# Designing a minibinder against FliW

The target was the flagellar assembly factor FliW from Paraliobacillus.

Target sequence: MKIQTKYHGEIEITNDEVINFFKGIPGFSDEDKFILLDLQENSLFQVLQSIKTKDLGFIVIDPYHVYSDYAFDLDDQTVENLEITSPEQVKVLAIVSVEDPFEKSTLNLQAPLVINQVNLCAKQYVTNDKNHFIKAPLQPLKQRSEE

Starting binder sequence: LSQEFLMLSQKYFKVFLKIRKTTDPEEKKKYEEENERLKKQVKAGEPEYMKMYREYLRENGRYIQ

Folding the sequences together gives this model.
């Protein structure tokens, strides 16, 4: 099938590439079907692109690239809903908010996207860690060296 | 994880955004040339970075393959 995208024009996709968000993404509950595209060749940044809405594409990155001690546990309900049976199935992405100037850009560490890579079921998950800021700097002032 | 590669990747992303926003043809050409330089650097460094990333997460993170 052919879809229109925010950054990549028209592309052809197959149904087995479509990611299904359980109850959609908060604020976009009528949008439950997305595809994950590389923003640029070999980039750490990707686009979570709505298959229905051209202008709806979230810039995402695995928060671990920016905050190497980032971790959280999934609650049992989410494990059940996404049919997760092993940790290798889990992909984690944080939504990037691009700012002007770019150096003020942030990522949402409080509500990462959790994707089961085997069945492509996904959810925006709210963590319970007080250090998981909604607007965490994309360029942190300090970096731990235990990477 | 390499801070150098992360910074490179962010600069690559920043230039991508500059190209899309810039209307002056000469400025746009400068950003496109910078983009090509950054693309080569990212392509060269990405395999080693991703290898280290995947190995580190296997040892320390539970939500990665």
């Amino acid at each position: 099938m052919k879809i229109q995208t925010k950054y990549h024009g028209e592309i052809e996709i197959t149904n087995d590439e479509v990611i299904n968000f359980f109850k959609g993404i908060p604020g976009f509950s009528d949008e439950d079907k997305f595809i994950l595209l590389d923003l640029q060749e070999n980039s750490l940044f990707q686009v979570l692109q709505s298959i229905k809405t051209k202008d709806l594409g979230f810039i995402v990155i695995d928060p671990y690239h920016v905050y190497s001690d980032y971790a959280f546990d999934l609650d049992d309900q989410t494990v059940e809903n996404l049919e997760i049976t092993s940790p290798e199935q889990v992909k984690v992405l944080a939504i990037v908010s691009v700012e002007d100037p770019f150096e003020k850009s942030t990522l949402n560490l409080q509500a990462p996207l959790v994707i089961n890579q085997v069945n492509l079921c996904a959810k925006q998950y709210v963590t319970n860690d007080k250090n998981h800021f909604i607007k965490a700097p994309l360029q942190p002032l300090k970096q731990r060296s235990e990477e | 994880l390499s801070q150098e590669f992360l910074m490179l990747s962010q600069k690559y992303f920043k230039v991508f955004l500059k190209i899309r926003k810039t209307t002056d043809p000469e400025e746009k050409k400068k950003y496109e040339e910078e983009n090509e330089r950054l693309k080569k650097q990212v392509k060269a460094g990405e395999p080693e970075y991703m290898k280290m990333y995947r190995e580190y997460l296997r040892e320390n993170g539970r939500y990665i393959q």

All structures and binding outcomes here were predicted by a model, not measured.

## 1. Serine 9 to phenylalanine

Ser9, in the binder's first helix, lay against target Leu44. Our model suggested that changing serine 9 to phenylalanine greatly hindered recognition of the target. No reliable bound arrangement emerged, possibly because the ring needed more room than the site offered. The starting sequence remained the working design.

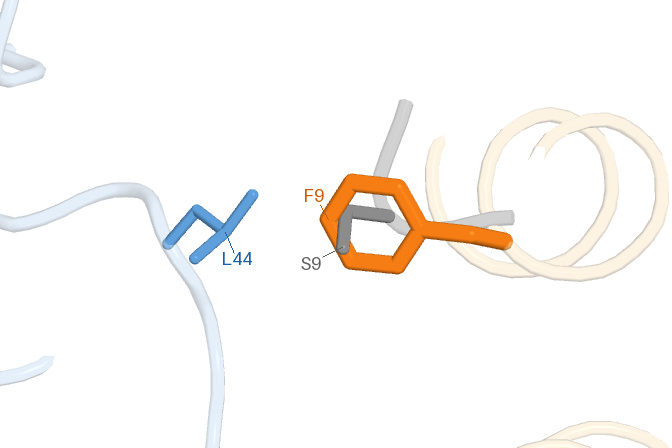
Serine 9 to phenylalanine near target Leu44, overlaid on the earlier pose, with the old side chain gray, the new one orange and target residues blue. Here and below, any dashes link polar atoms that lie close in one sampled model; the text goes by what most predictions agree on, which may be fewer bonds.

## 2. Tyrosine 12 to valine, glutamine 65 to methionine

The binder's Tyr12 rested on target Gln40 and hydrogen-bonded with Gln40 and the Glu41 backbone; its terminal Gln65 had no stable partner. The pair appeared highly detrimental to predicted binding and was dropped.

Val12 still touched Gln40 but lost the hydrogen bonds, and Met65 only grazed target Val79 and Ile84. Binder Lys39 also lost its salt bridge to Glu41. The weakened polar network was a plausible cause, though neither substitution was tested alone.

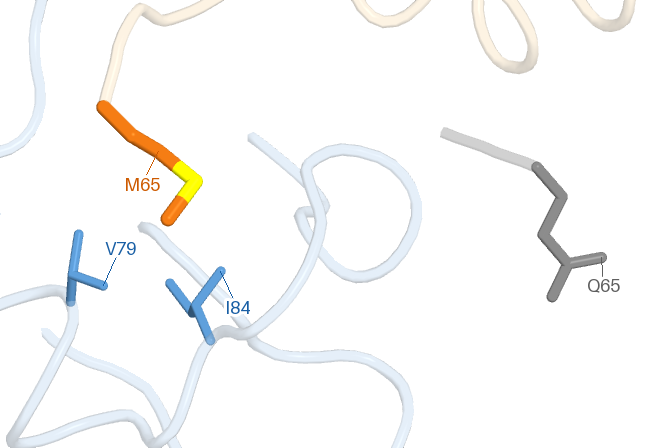
Glutamine 65 to methionine near target Val79 and Ile84, with the old binder overlaid on the new pose.

## 3. Methionine 50 to tyrosine

Met50, in the binder's second helix, brushed target Leu44 and His65. In terms of predicted binding, tyrosine was a step backward from the working design, which stood. Tyr50 pressed on Leu44, but the binder shifted, suggesting that the rigid ring fitted only by disturbing the pose.

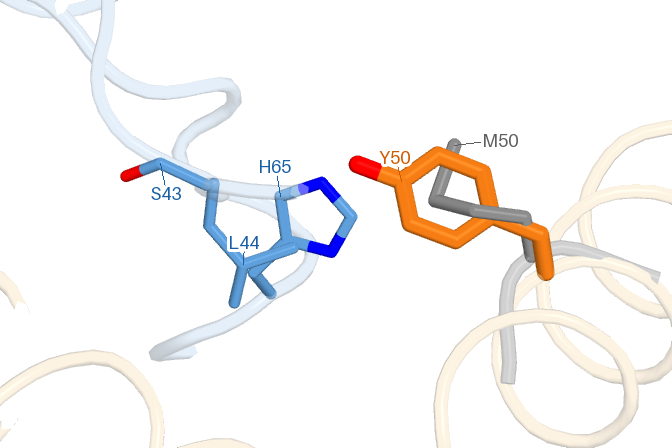
Methionine 50 to tyrosine beside target Ser43, Leu44 and His65.

## 4. Glutamine 10 to leucine

The binder's Gln10 lay against target Phe45, Phe102 and Gln139, hydrogen-bonding to Gln139 and the Leu138 backbone. Relative to the working design, leucine strengthened the modelled association and was carried forward.

Leu10 gave up the hydrogen bonds but kept those neighbours and added packing against Leu138. A nonpolar side chain probably suited this largely hydrophobic pocket better than an amide, which is costly to strip of water. Elsewhere, binder Arg62 gained a salt bridge to target Asp62 and contact with Val92, while binder Tyr63 reached Pro87.

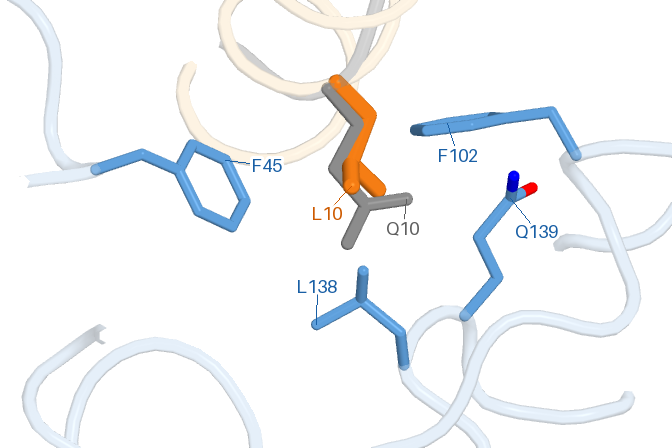
Glutamine 10 to leucine among target Phe45, Phe102, Leu138 and Gln139.

## 5. Serine 9 to phenylalanine

With Leu10 in place, binder Ser9 still touched target Leu44. If given phenylalanine here, the binder was predicted to be a looser partner, so serine stayed.

Phe9 met target Asn42, Ser43 and Leu44, but binder Phe5 lost Leu44, Leu10 lost Phe102 and Phe16 lost Tyr7. The ring seemed to gain its contacts at the expense of the rest of the helix.

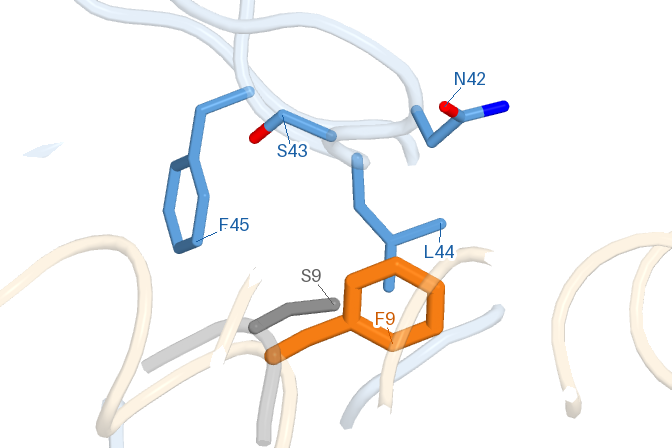
Serine 9 to phenylalanine beside target Asn42, Ser43, Leu44 and Phe45.

## 6. Leucine 1 to methionine, glutamine 3 to lysine, tyrosine 53 to phenylalanine

The binder's Leu1 touched target Tyr64, and its Gln3 hydrogen-bonded to Gln143. Its Tyr53 sat against Asp62, Tyr64 and His65, with a hydrogen bond to Asp62. The triple mutant was expected to bind more avidly and became the working design.

Met1 only skimmed Tyr64, Lys3 had no lasting partner, and Phe53 kept the packing without the hydrogen bond. Binder Tyr56 gained contact with target Ser68. These mostly reduced contacts did not explain the gain, and no single substitution could be credited.

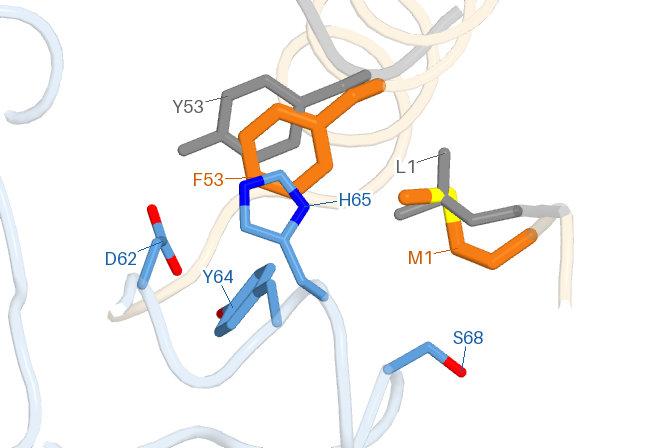
Tyrosine 53 to phenylalanine and leucine 1 to methionine, with target Asp62, Tyr64, His65 and Ser68.

## 7. Glutamate 46 to tryptophan

Glu46, in the binder's second helix, touched and hydrogen-bonded to target Asn42. Our model suggested that tryptophan did not appreciably affect recognition, and it was not adopted. Trp46 spread across Asn42, Ser43 and Leu44, so broader packing may have just offset the lost hydrogen bond.

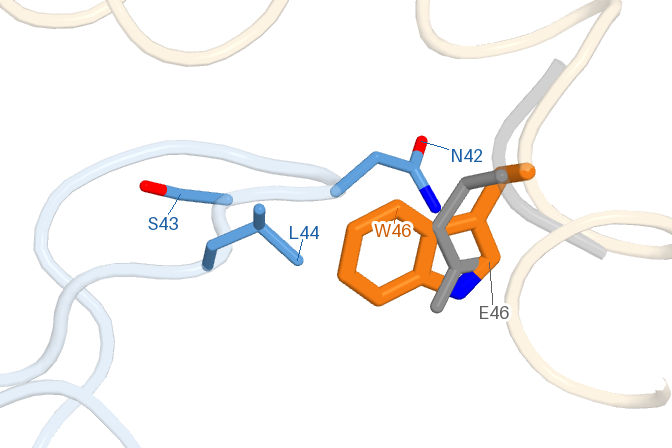
Glutamate 46 to tryptophan against target Asn42, Ser43 and Leu44.

## 8. Glutamate 46 to tryptophan, phenylalanine 53 to tyrosine

Binder Glu46 was bonded to target Asn42, while binder Phe53 lay against Asp62, Tyr64 and His65. Together, the substitutions appeared beneficial to predicted binding, and both entered the working design.

Trp46 again covered Asn42 through Leu44, and Tyr53 restored the hydrogen bond to Asp62. Binder Met52 gained target Tyr64, although Leu57 lost it and Tyr56 left Ser68. Only the hydroxyl at position 53 distinguished this design from design 7, so its bond probably helped. Whether that benefit required Trp46 was not tested.

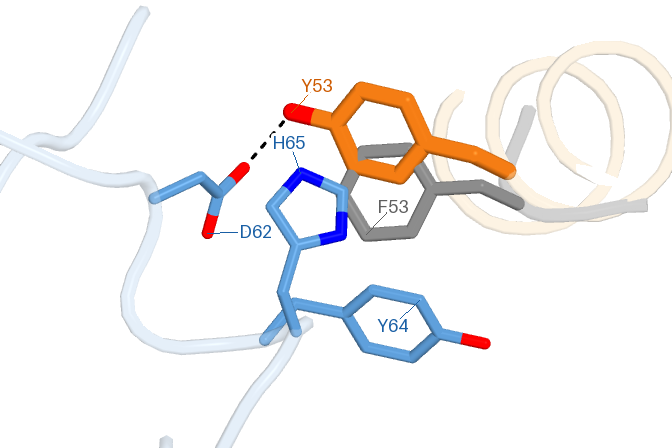
Phenylalanine 53 to tyrosine beside target Asp62, Tyr64 and His65.

## 9. Serine 9 to phenylalanine, tyrosine 56 to histidine

Binder Ser9 touched target Leu44, and binder Tyr56 rested on target Tyr64. In terms of modelled binding, the pair was a setback and was discarded.

His56 kept the Tyr64 contact, and Phe9 met Ser43, Leu44 and Phe45. Despite a new salt bridge from binder Lys43 to target Glu41, the first helix suffered: Phe5 lost Leu44, Phe13 lost Val98 and Phe16 lost Tyr7. The resemblance to design 5 pointed toward Phe9.

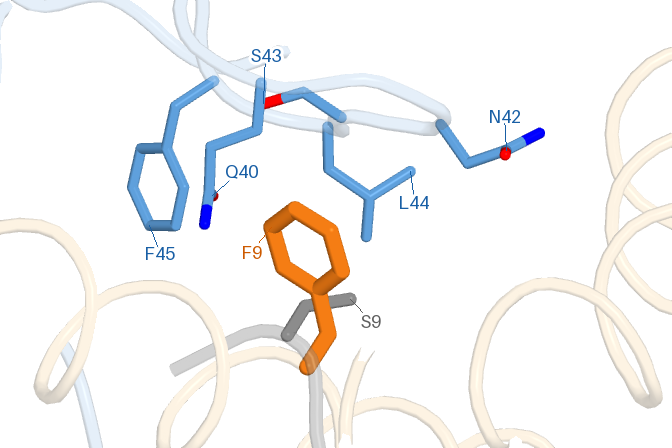
Serine 9 to phenylalanine with target Gln40, Asn42, Ser43, Leu44 and Phe45.

## 10. Serine 9 to phenylalanine, tyrosine 56 to histidine, isoleucine 64 to valine

Binder Ser9 and Tyr56 contacted target Leu44 and Tyr64, respectively, while Ile64, in the binder's tail, grazed Phe72 and Asp73. Relative to the working design, these substitutions weakened the predicted association and were not kept.

Val64 found no consistent partner, and Phe9 and His56 sat as in design 9. The same first-helix contacts disappeared, so trimming the tail residue evidently offered no rescue.

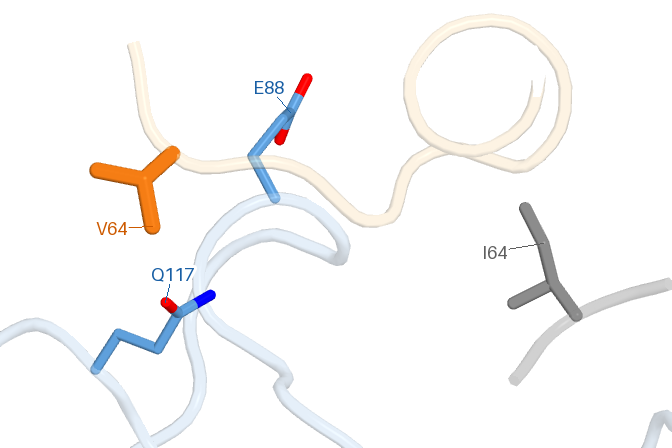
Isoleucine 64 to valine with target Glu88 and Gln117, the old binder overlaid on the new pose.

## 11. Tyrosine 56 to histidine

This design changed only binder Tyr56, which lay on target Tyr64. If given histidine here, the binder was expected to be an essentially unchanged partner, and tyrosine stayed. The smaller ring still reached Tyr64, apparently well enough. This further implicated Phe9 in designs 9 and 10.

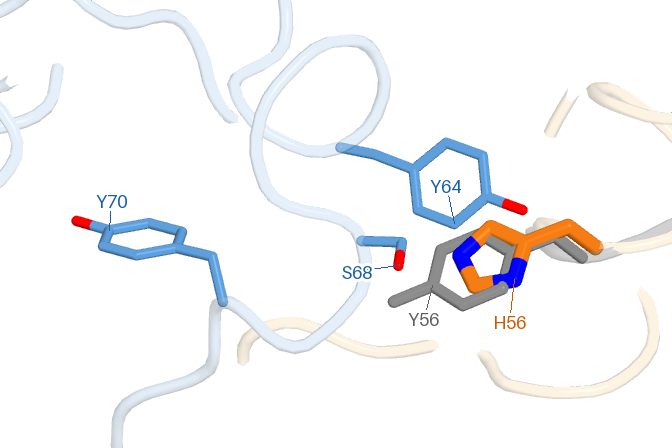
Tyrosine 56 to histidine near target Tyr64, Ser68 and Tyr70.

## 12. Phenylalanine 5 to tyrosine

The binder's Phe5 leaned on target Leu44. The tyrosine mutant was predicted to bind about as well as the working design and did not replace it. Tyr5 retained the Leu44 contact and formed no hydrogen bond to the target, suggesting that the ring did the work and the hydroxyl was merely tolerated.

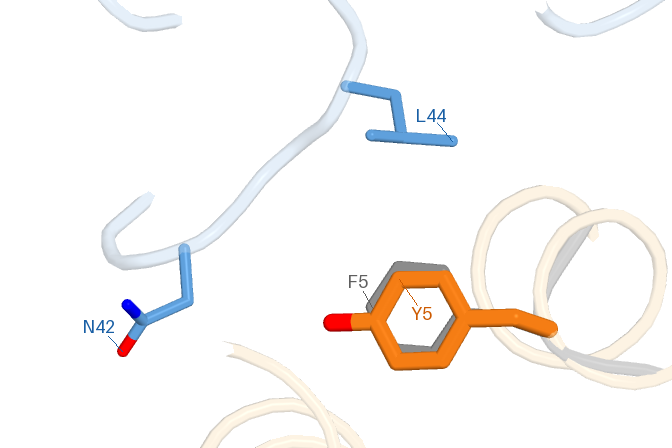
Phenylalanine 5 to tyrosine beside target Asn42 and Leu44.

## 13. Tyrosine 56 to lysine, glutamine 65 to glutamate

Binder Tyr56 contacted target Tyr64, whereas binder Gln65 had no regular partner. Our model suggested that the pair left recognition much the same, and neither was retained.

Lys56 still lay on Tyr64, presumably through its hydrocarbon stem. Glu65 brought a negative charge near target Asp73 without an evident net penalty, although opposing effects of the substitutions could not be excluded.

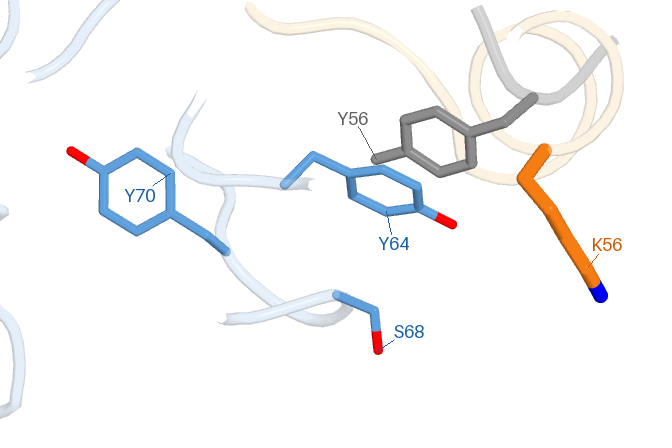
Tyrosine 56 to lysine near target Tyr64, Ser68 and Tyr70.

## 14. Serine 9 to phenylalanine

Binder Ser9, against target Leu44, was now changed alone in the working design. Phenylalanine appeared detrimental to computed binding and was set aside.

Phe9 touched Ser43, Leu44 and Phe45, while binder Phe5, Phe13 and Phe16 lost the same contacts as in designs 9 and 10. This substitution therefore sufficed to produce those losses, probably by preventing the helix from seating closely.

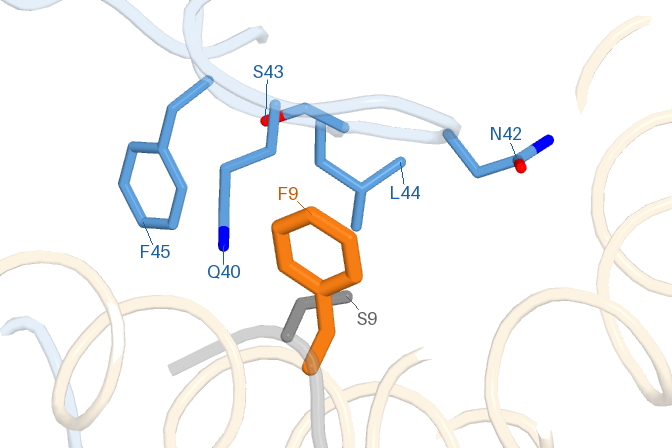
Serine 9 to phenylalanine amid target Gln40, Asn42, Ser43, Leu44 and Phe45.

## 15. Tyrosine 12 to histidine

Binder Tyr12 lay on target Gln40, bonding to it through its own backbone and also bonding to the Glu41 backbone. In terms of predicted binding, histidine was neither a gain nor a loss, so Tyr12 remained.

His12 kept the Gln40 interactions and added a side-chain hydrogen bond there, perhaps compensating for the lost Glu41 bond. Binder Lys39 lost its salt bridge, as in design 2, so that loss alone was unlikely to explain the earlier decline.

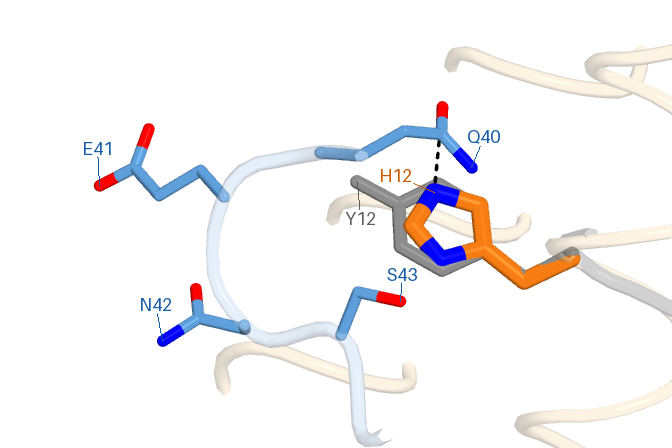
Tyrosine 12 to histidine with target Gln40, Glu41, Asn42 and Ser43.

## 16. Methionine 52 to lysine

Met52, in the binder's second helix, touched target Tyr64. Relative to the working design, lysine did not noticeably alter the modelled association and was not taken up. Lys52 had no persistent target contact, implying that the methionine contact contributed little.

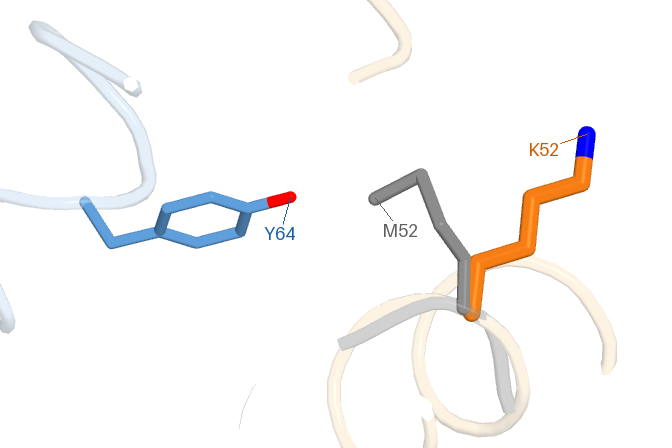
Methionine 52 to lysine near target Tyr64.

## What the predictions favored

Design 8 was the best overall. It differed from the start by Met1, Lys3, Leu10 and Trp46, had a confidently modelled interface, and was predicted to bind far better.

Final binder sequence: MSKEFLMLSLKYFKVFLKIRKTTDPEEKKKYEEENERLKKQVKAGWPEYMKMYREYLRENGRYIQ

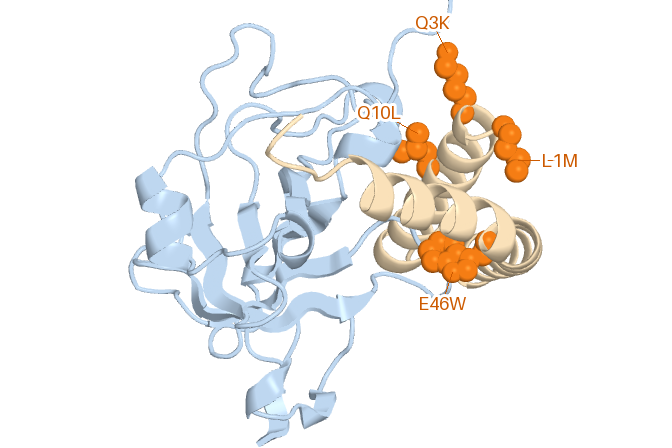
The final complex, with the target pale blue, the binder pale orange and side chains that differ from the start as orange spheres.

The predictions favored a hydrophobic first-helix face. Leucine at binder position 10, among target Phe45, Phe102 and Leu138, gave the clearest single gain. Binder Phe13, Phe16 and Leu17 extended this face and Lys14 paired with target Glu103, though none was varied. Position 12 accepted a polar ring, tyrosine or histidine, beside target Gln40.

On the second helix, the model favored Tyr53 bonding to target Asp62, in combination with Trp46 over the target's Asn42 to Leu44 loop. Binder positions 5, 52 and 56 tolerated the replacements tried.

The changes to avoid were bulky rings at binder positions 9 and 50, beside target Leu44, and possibly valine at position 12. Position 9 was best left as a small serine, since added contacts there consistently came with losses along the helix.